Q: What surface does this nanobody cover on its target, the quorum-sensing-regulated virulence factor from Pseudomonas?

Target: MLRLTVPSIALLLALPFSVQAASLKDFELNKMLKDVAQKSNETLPREINEHILEVAYTVEDNQLIDHLSVQSDYAQSMRDNPKVVYLQMGASVCRNVNYRKLMAQGAIMRYEFTENKSNRPVASVRFVESDCPKEPPAKKK

Starting nanobody: QVQLVESGGGLVQAGGSLRLSCAASGSISGSDRMGWYRQAPGKQRELVAAIISNDPLVYADSVKGRFTLSRDNAKNTVYLQMNSLKPEDTAVYYCNVKKGENYWGQGTQVTVSS

Structure prediction before any mutation:
């Protein structure tokens, strides 16, 4: 019974709403992601739910990396169901407007889950814009 | 109301090791996040490693496998063991405690020569 959603409230507060890509795209994207990580880290750590603690963000090149700690009993369910983890996280990422804007500029949204106490890996999932369905048309007829 | 005392920075050749320590004074608990940020010249400050209690641990990809963060909760002290140092690790390293607000040390210079 996995219920995985991306945290959205802290990231919404930290995201610049519109950033333009340019010929120095990789450098400017990295700078923007570092700003997002820094602002998000000002509000962390926080409990996402009773099973998952959001600990901190890091940045590697064009990857914004959210580090999450999972209680041991829930960690086993995630290890046993890696496709479910990927699909649930992907659906949540793709619905988040601010993540979509970052991915449209070339960012990779990366989520690293480790088990509390042992710090053993539980799941690692990554998303880019092409992993998301095209934005559904507004109610056109 | 948290004061941070850093030590262990210095000059080292590439491939060498350093051990940073940071003792926190004041009222902190194991649930408060402690860790290290670094800032290289002309770059933004970035998180290197963080720990809550003795877990969970977080590392930046660039240091994973080379740096080890540990915490002594009885002394409210964190240690960053830095092995296989590279010139890219050259920065001012800042101790950080997140207890509601962020608290920062004065920073300690780490310089890795080629």
């Amino acid at each position: 019974m996995l219920r995985l959603t991306v945290p959205s409230i802290a990231l919404l507060l930290a995201l610049p709403f519109s950033v333009q890509a340019a010929s120095l795209k990789d450098f400017e994207l990295n700078k923007m992601l570092k700003d997002v990580a820094q602002k998000s880290n000002e509000t962390l750590p926080r409990e996402i739910n009773e099973h998952i603690l959001e600990v901190a963000y890091t940045v590697e090149d064009n990857q914004l990396i959210d580090h999450l700690s999972v209680q041991s009993d829930y960690a086993q369910s995630m290890r046993d169901n890696p496709k479910v983890v990927y699909l649930q996280m992907g659906a949540s990422v793709c619905r988040n407007v601010n993540y979509r804007k970052l991915m449209a500029q070339g960012a990779i949204m990366r989520y690293e889950f480790t088990e509390n106490k042992s710090n053993r890996p539980v799941a690692s999932v990554r998303f880019v814009e092409s992993d998301c369905p095209k934005e559904p048309p507004a109610k056109k007829k | 109301q948290v004061q941070l005392v850093e030590s262990g920075g210095g000059l080292v050749q590439a491939g060498g090791s350093l051990r940073l320590s940071c003792a926190a004074s004041g009222s902190i608990s194991g649930s408060d996040r402690m860790g290290w940020y670094r800032q290289a010249p002309g770059k933004q400050r970035e998180l290197v490693a963080a720990i809550i209690s003795n877990d969970p641990l977080v590392y930046a990809d660039s240091v994973k496998g080379r740096f080890t963060l540990s915490r002594d909760n009885a002394k409210n002290t964190v240690y960053l063991q830095m092995n296989s140092l590279k010139p890219e690790d050259t920065a001012v390293y800042y101790c950080n405690v997140k207890k509601g607000e962020n608290y920062w040390g004065q920073g300690t210079q780490v310089t890795v020569s080629s």

A: It covers a helix, the loop after it, a face of strands and another loop near the C-terminus. The structures and binding outcomes here all come from computation, not experiment. Numbering is sequential along each chain, not by an antibody scheme, and residues are the binder's unless marked as the target's.

Q: Does N54L/D55I/L57N, all in CDR2, retain, exceed or fall short of the starting design's binding?

A: It is predicted to fall far short. N54 has no stable contact, but D55 hydrogen-bonds to the backbone of target K117, and L57 lies against target N119. Isoleucine's side chain cannot hydrogen-bond, which may matter, though the mutant has no reliable pose to inspect.

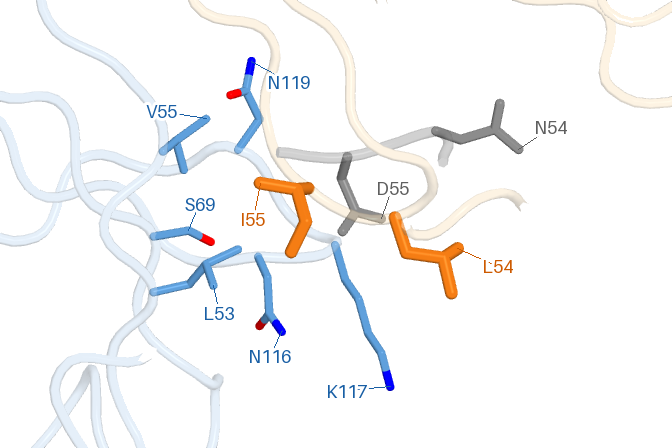
D55I and N54L near target K117 and N119, with old side chains gray, new ones orange and target residues blue. Only one of the repeated predictions is pictured each time, with dashes for its possible hydrogen bonds; the discussion ignores those that don't recur across predictions.

Q: Is S53R/P56F/L57I likely to make the binder stickier?

A: No, likely far less sticky. S53 makes no lasting contact, while P56 nestles against target L53, V55 and S69. Phenylalanine may be too bulky there, but the mutant's placement is uncertain and its CDR2 substitutions cannot be separated.

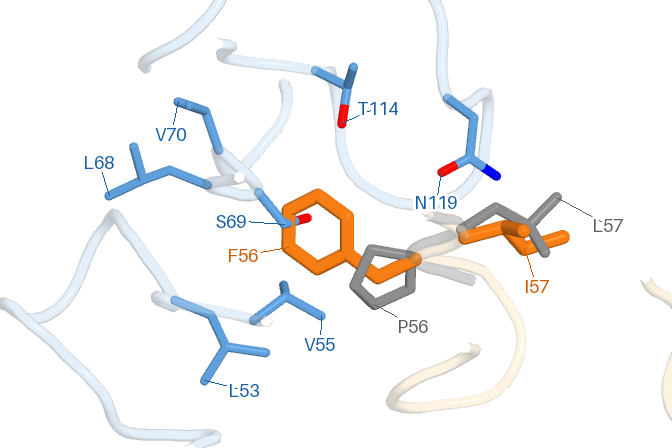
P56F and L57I overlaid on the earlier pose, near target L53, V55, S69 and N119.

Q: What happens to binding with R33W/D55Y/V58I?

A: It likely drops sharply. R33, in CDR1, hydrogen-bonds to the backbone of target N41 and V55, and V58 touches target V55 and H67. No dependable pose emerges, perhaps because tryptophan cannot copy arginine's spread of hydrogen bonds.

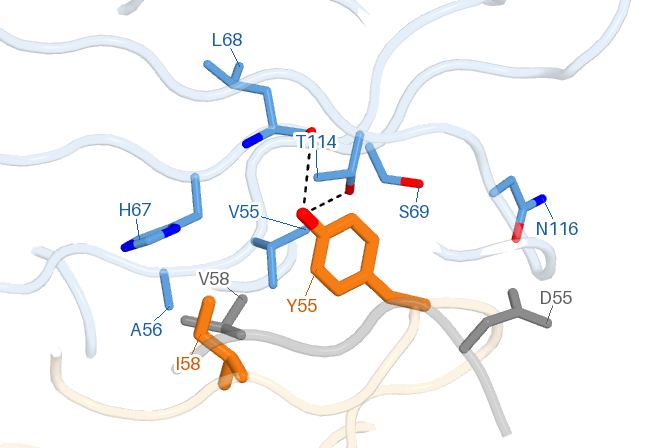
D55Y and V58I near target V55, H67 and N116.

Q: Does I52F/K98A hurt binding?

A: Yes, it is predicted to hurt. I52, in CDR2, rests on target P45 and V55, and K98, in CDR3, on target E42. In the mutant, F52 reaches target V55, A56, T58 and H67, while A98 meets target P45 and V55. The binder shifts, perhaps to fit the ring, and loses the hydrogen bonds from Q44 to target K31 and from D55 to target K117.

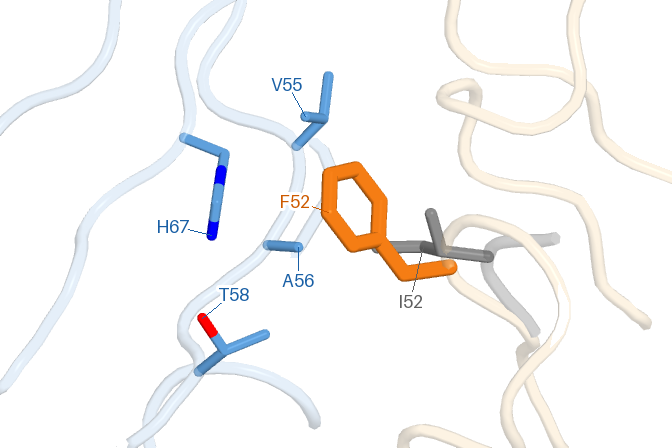
I52F near target V55, A56, T58 and H67, with the old binder overlaid on the new pose.

Q: Is R33G/D55S/K98Q a help, a hindrance or neither?

A: A large predicted hindrance, with no trustworthy pose. Glycine removes the side chain bonding to target N41 and V55, serine shortens the one at target K117, and glutamine removes a positive charge beside target E42. Any could contribute.

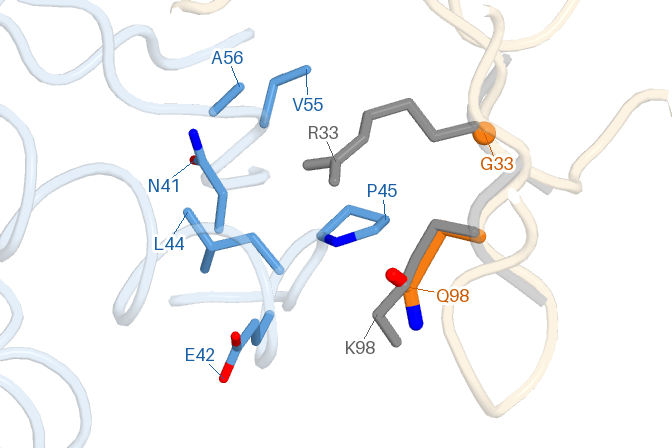
K98Q and R33G overlaid on the earlier pose, near target N41, E42, P45 and V55.

Q: Does K98N/N102R match, beat or trail the current lead, still the starting design?

A: It is predicted to trail badly, and cannot be placed reliably. K98 lies against target E42, which N102 only grazes. Moving the positive charge along CDR3 apparently does not replace what lysine provides.

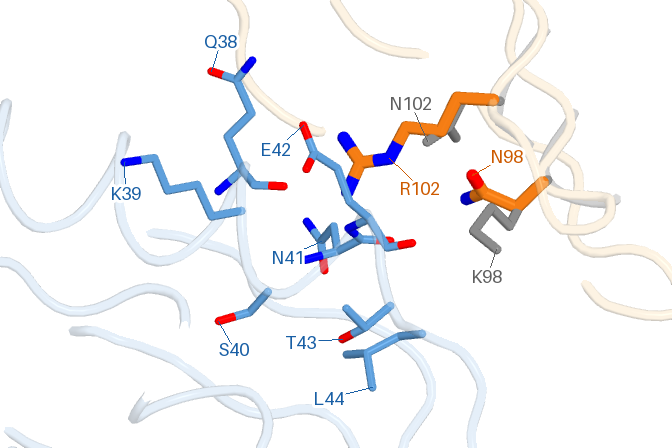
K98N and N102R overlaid on the earlier pose, near target Q38, E42 and T43.

Q: Should I52M/K98V make it stickier?

A: No, likely much less sticky. The old contacts with target P45, V55 and E42 give way to no stable ones at either position. Framework L47 also leaves target T58, and P56 leaves target L53. Hydrophobic character alone seems insufficient.

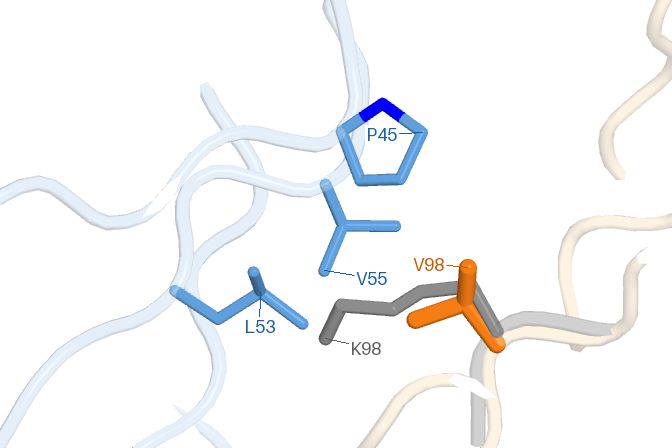
K98V near target P45, L53 and V55, with the old binder overlaid on the new pose.

Q: Where does binding go with I52K/D55N/Y59F?

A: Likely far down, with no convincing pose. Lysine puts a charge where I52 meets nonpolar target P45 and V55, a plausible cost. D55 also loses its charge beside target K117, and Y59, which only brushes target T58 and H67, loses its hydroxyl.

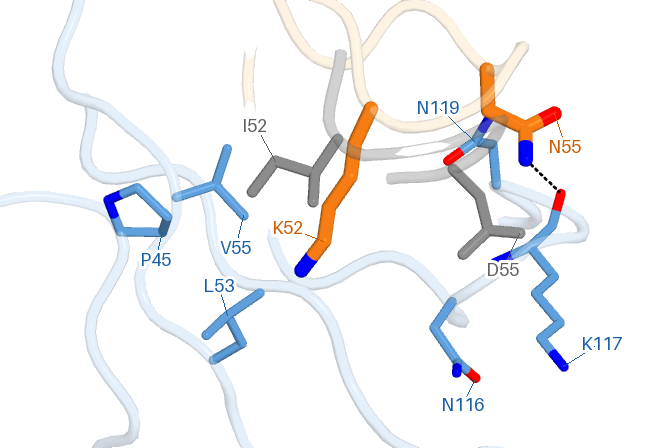
D55N and I52K near target P45, V55 and K117.

Q: Does R33M/D55T/V58Y harm binding?

A: Yes, severely in the prediction, and the pose is unresolved. Methionine has length but cannot donate arginine's hydrogen bonds to the target backbone. Threonine may not reach target K117, and tyrosine may crowd target V55 and H67.

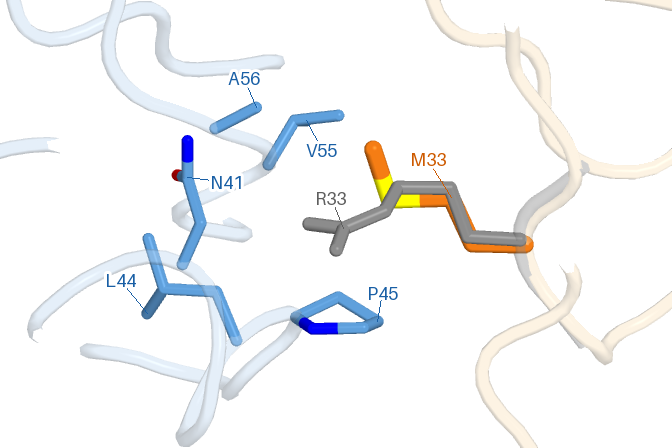
R33M overlaid on the earlier pose, near target N41, P45 and V55.

Q: What is the verdict on G30N/N54D?

A: A predicted help, and it becomes the current lead. Neither old residue has a stable contact, nor does N30 in CDR1. D54 just reaches target K117, where opposite charges may attract. L57 also takes over target V55 and S69 from P56. These contacts do not settle which substitution matters.

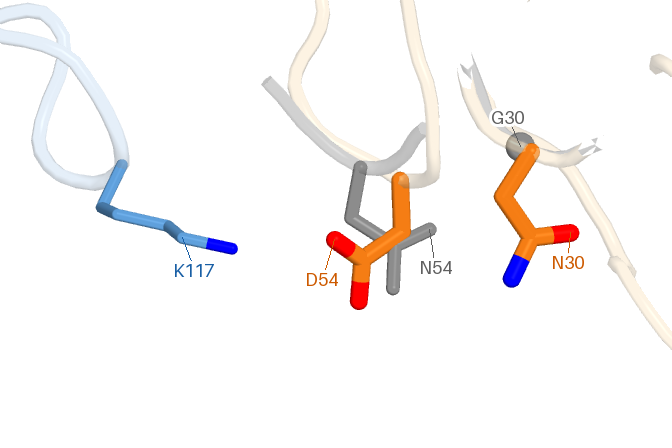
N54D and G30N, with target K117.

Q: Does D32E/I52T retain, exceed or fall short of this lead's binding?

A: It is predicted to fall short. E32 reaches target P45, which D32 does not, and T52 keeps I52's contact with target P45 while adding target V55. D55 and L57 gain backbone hydrogen bonds to target N119, but D55 no longer leans on target K117, nor L57 on target V55 and S69. This trade does not clearly explain the decline.

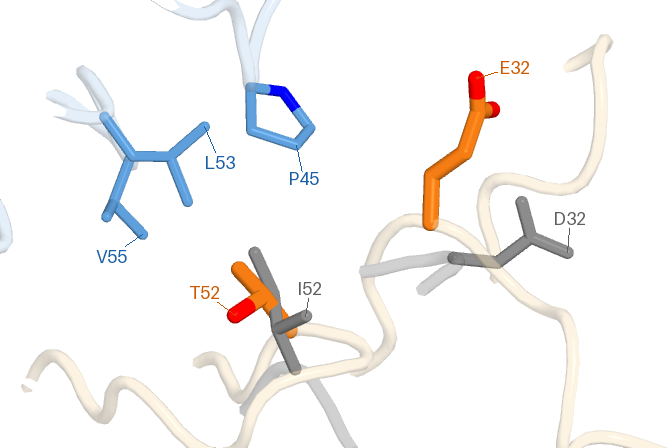
I52T and D32E near target P45, L53 and V55.

Q: Is R33H/D55N/L57Q likely to be stickier?

A: No, likely far less so, with no credible pose. In the current lead, R33 bonds to the backbone of target N41, L44 and V55, a span histidine is probably too short for. The mutant also neutralizes D55 beside target K117 and makes position 57 polar against target V55.

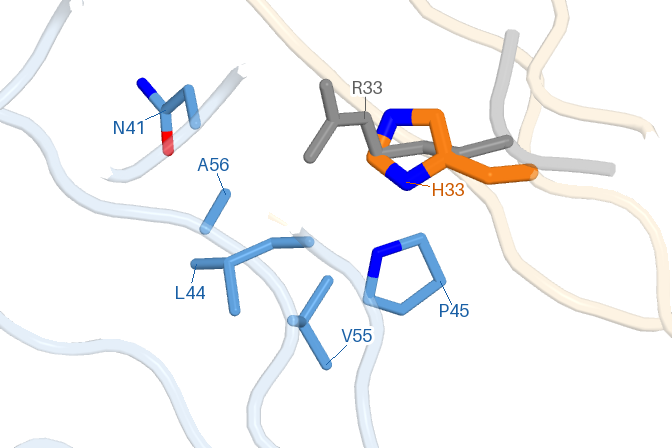
R33H near target N41, L44, P45 and V55.

Q: What happens with D54R/D55G/K98R?

A: Binding likely goes down. R98 keeps lysine's hydrogen bond to the backbone of target E42 and adds one to target L44. However, G55 trades D55's bond to target K117 for a backbone bond to target N119, and R54 only skims target N116 and K117. Losing both negative charges near that lysine may outweigh the gains.

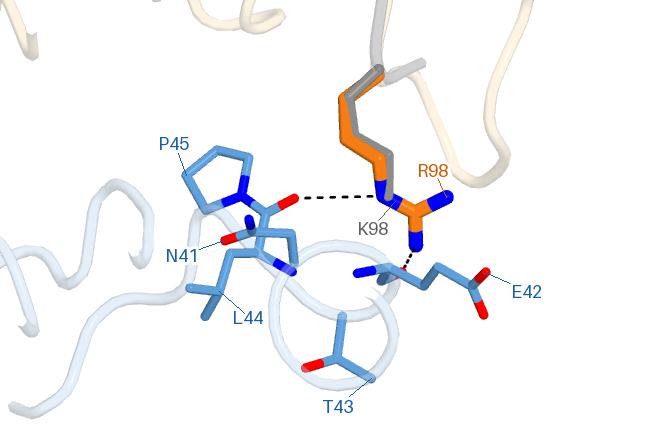
K98R near target E42, L44 and P45.

Q: Does S31A/I52T/P56N hurt binding?

A: No, it is predicted to help, and becomes the current lead, keeping G30N/N54D. P56 offers only a backbone bond to target N119, whereas N56 hydrogen-bonds to target S69, N116 and the backbone of K117. Position 52 moves from target P45 to V55, D54 settles against target K117, and position 31 still has no stable contact. An amide suiting this polar patch is the likeliest explanation, since I52T also appears in a mutant predicted to be weaker, but nothing isolates P56N.

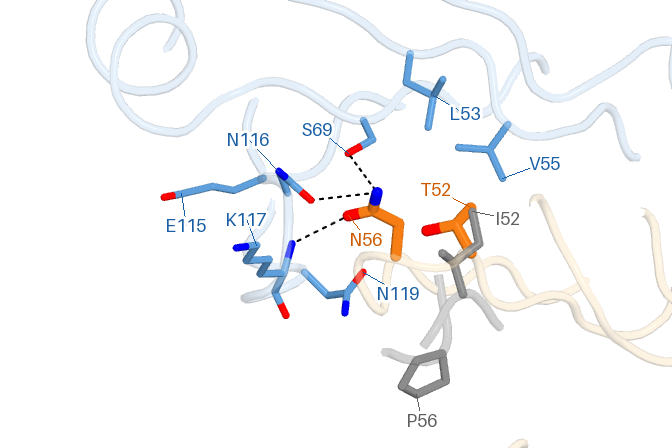
P56N and I52T near target V55, S69, N116 and K117, with the old binder overlaid on the new pose.

Q: Is R33Y/Y59T a help, a hindrance or neither?

A: A major predicted hindrance, leaving no reliable pose. Y59 scarcely reaches target H67, so suspicion falls on the loss of R33's bonds to target N41, L44 and V55, although Y59 could also support the binder's own structure.

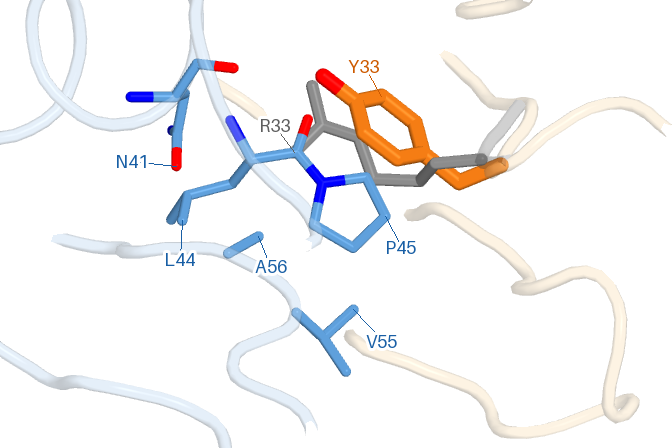
R33Y overlaid on the earlier pose, near target N41, L44, P45 and V55.

Q: Does R33V/L57Q/K98F match, beat or trail the current lead?

A: It is predicted to trail far behind, with its placement uncertain. Valine cannot supply R33's hydrogen bonds, glutamine replaces the leucine against target N119, and a rigid ring replaces the flexible lysine along target T43 and L44. Their separate effects are unknown.

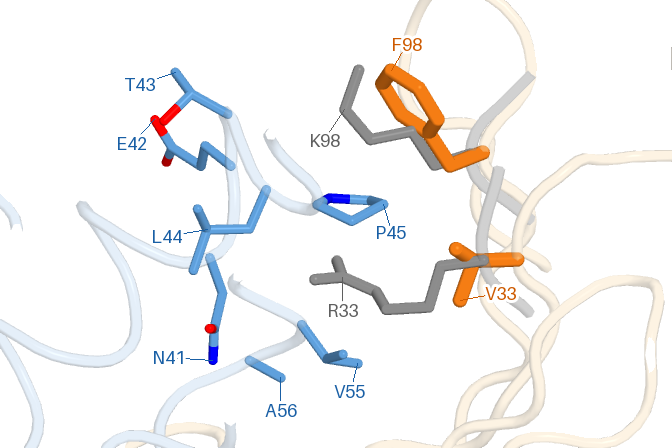
R33V and K98F overlaid on the earlier pose, near target N41, T43, L44 and V55.

Q: Which design is best overall?

A: The one carrying G30N, S31A, I52T, N54D and P56N. It has a confidently modelled interface and is predicted to bind far better than the start.

Final nanobody: QVQLVESGGGLVQAGGSLRLSCAASGSISNADRMGWYRQAPGKQRELVAAITSDDNLVYADSVKGRFTLSRDNAKNTVYLQMNSLKPEDTAVYYCNVKKGENYWGQGTQVTVSS

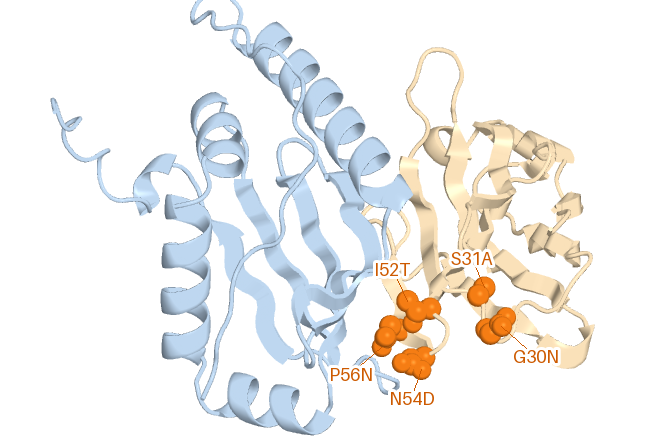
The final complex, with the target pale blue, the binder pale orange and side chains that differ from the start as orange spheres.

Q: What does this target want from a binder?

A: The predictions favor arginine at 33, donating hydrogen bonds to the backbone of target N41, L44 and V55. In CDR2 they favor compact residues at 52 and 58 against target V55, aspartates at 54 and 55 near target K117, asparagine at 56 for target S69 and N116, and leucine at 57 beside target N119. Lysine at 98 suits the stretch from target E42 to L44.

The unaltered framework contributes too: Q44 bonds to target K31 and D35, L47 rests on target T58, and E46 and D61 form salt bridges with target K34 and R110, respectively.

The predictions disfavor replacing R33, D55, L57 or K98, and putting larger or charged side chains at 52. Every mutant combines substitutions, so these preferences remain inferences from patterns.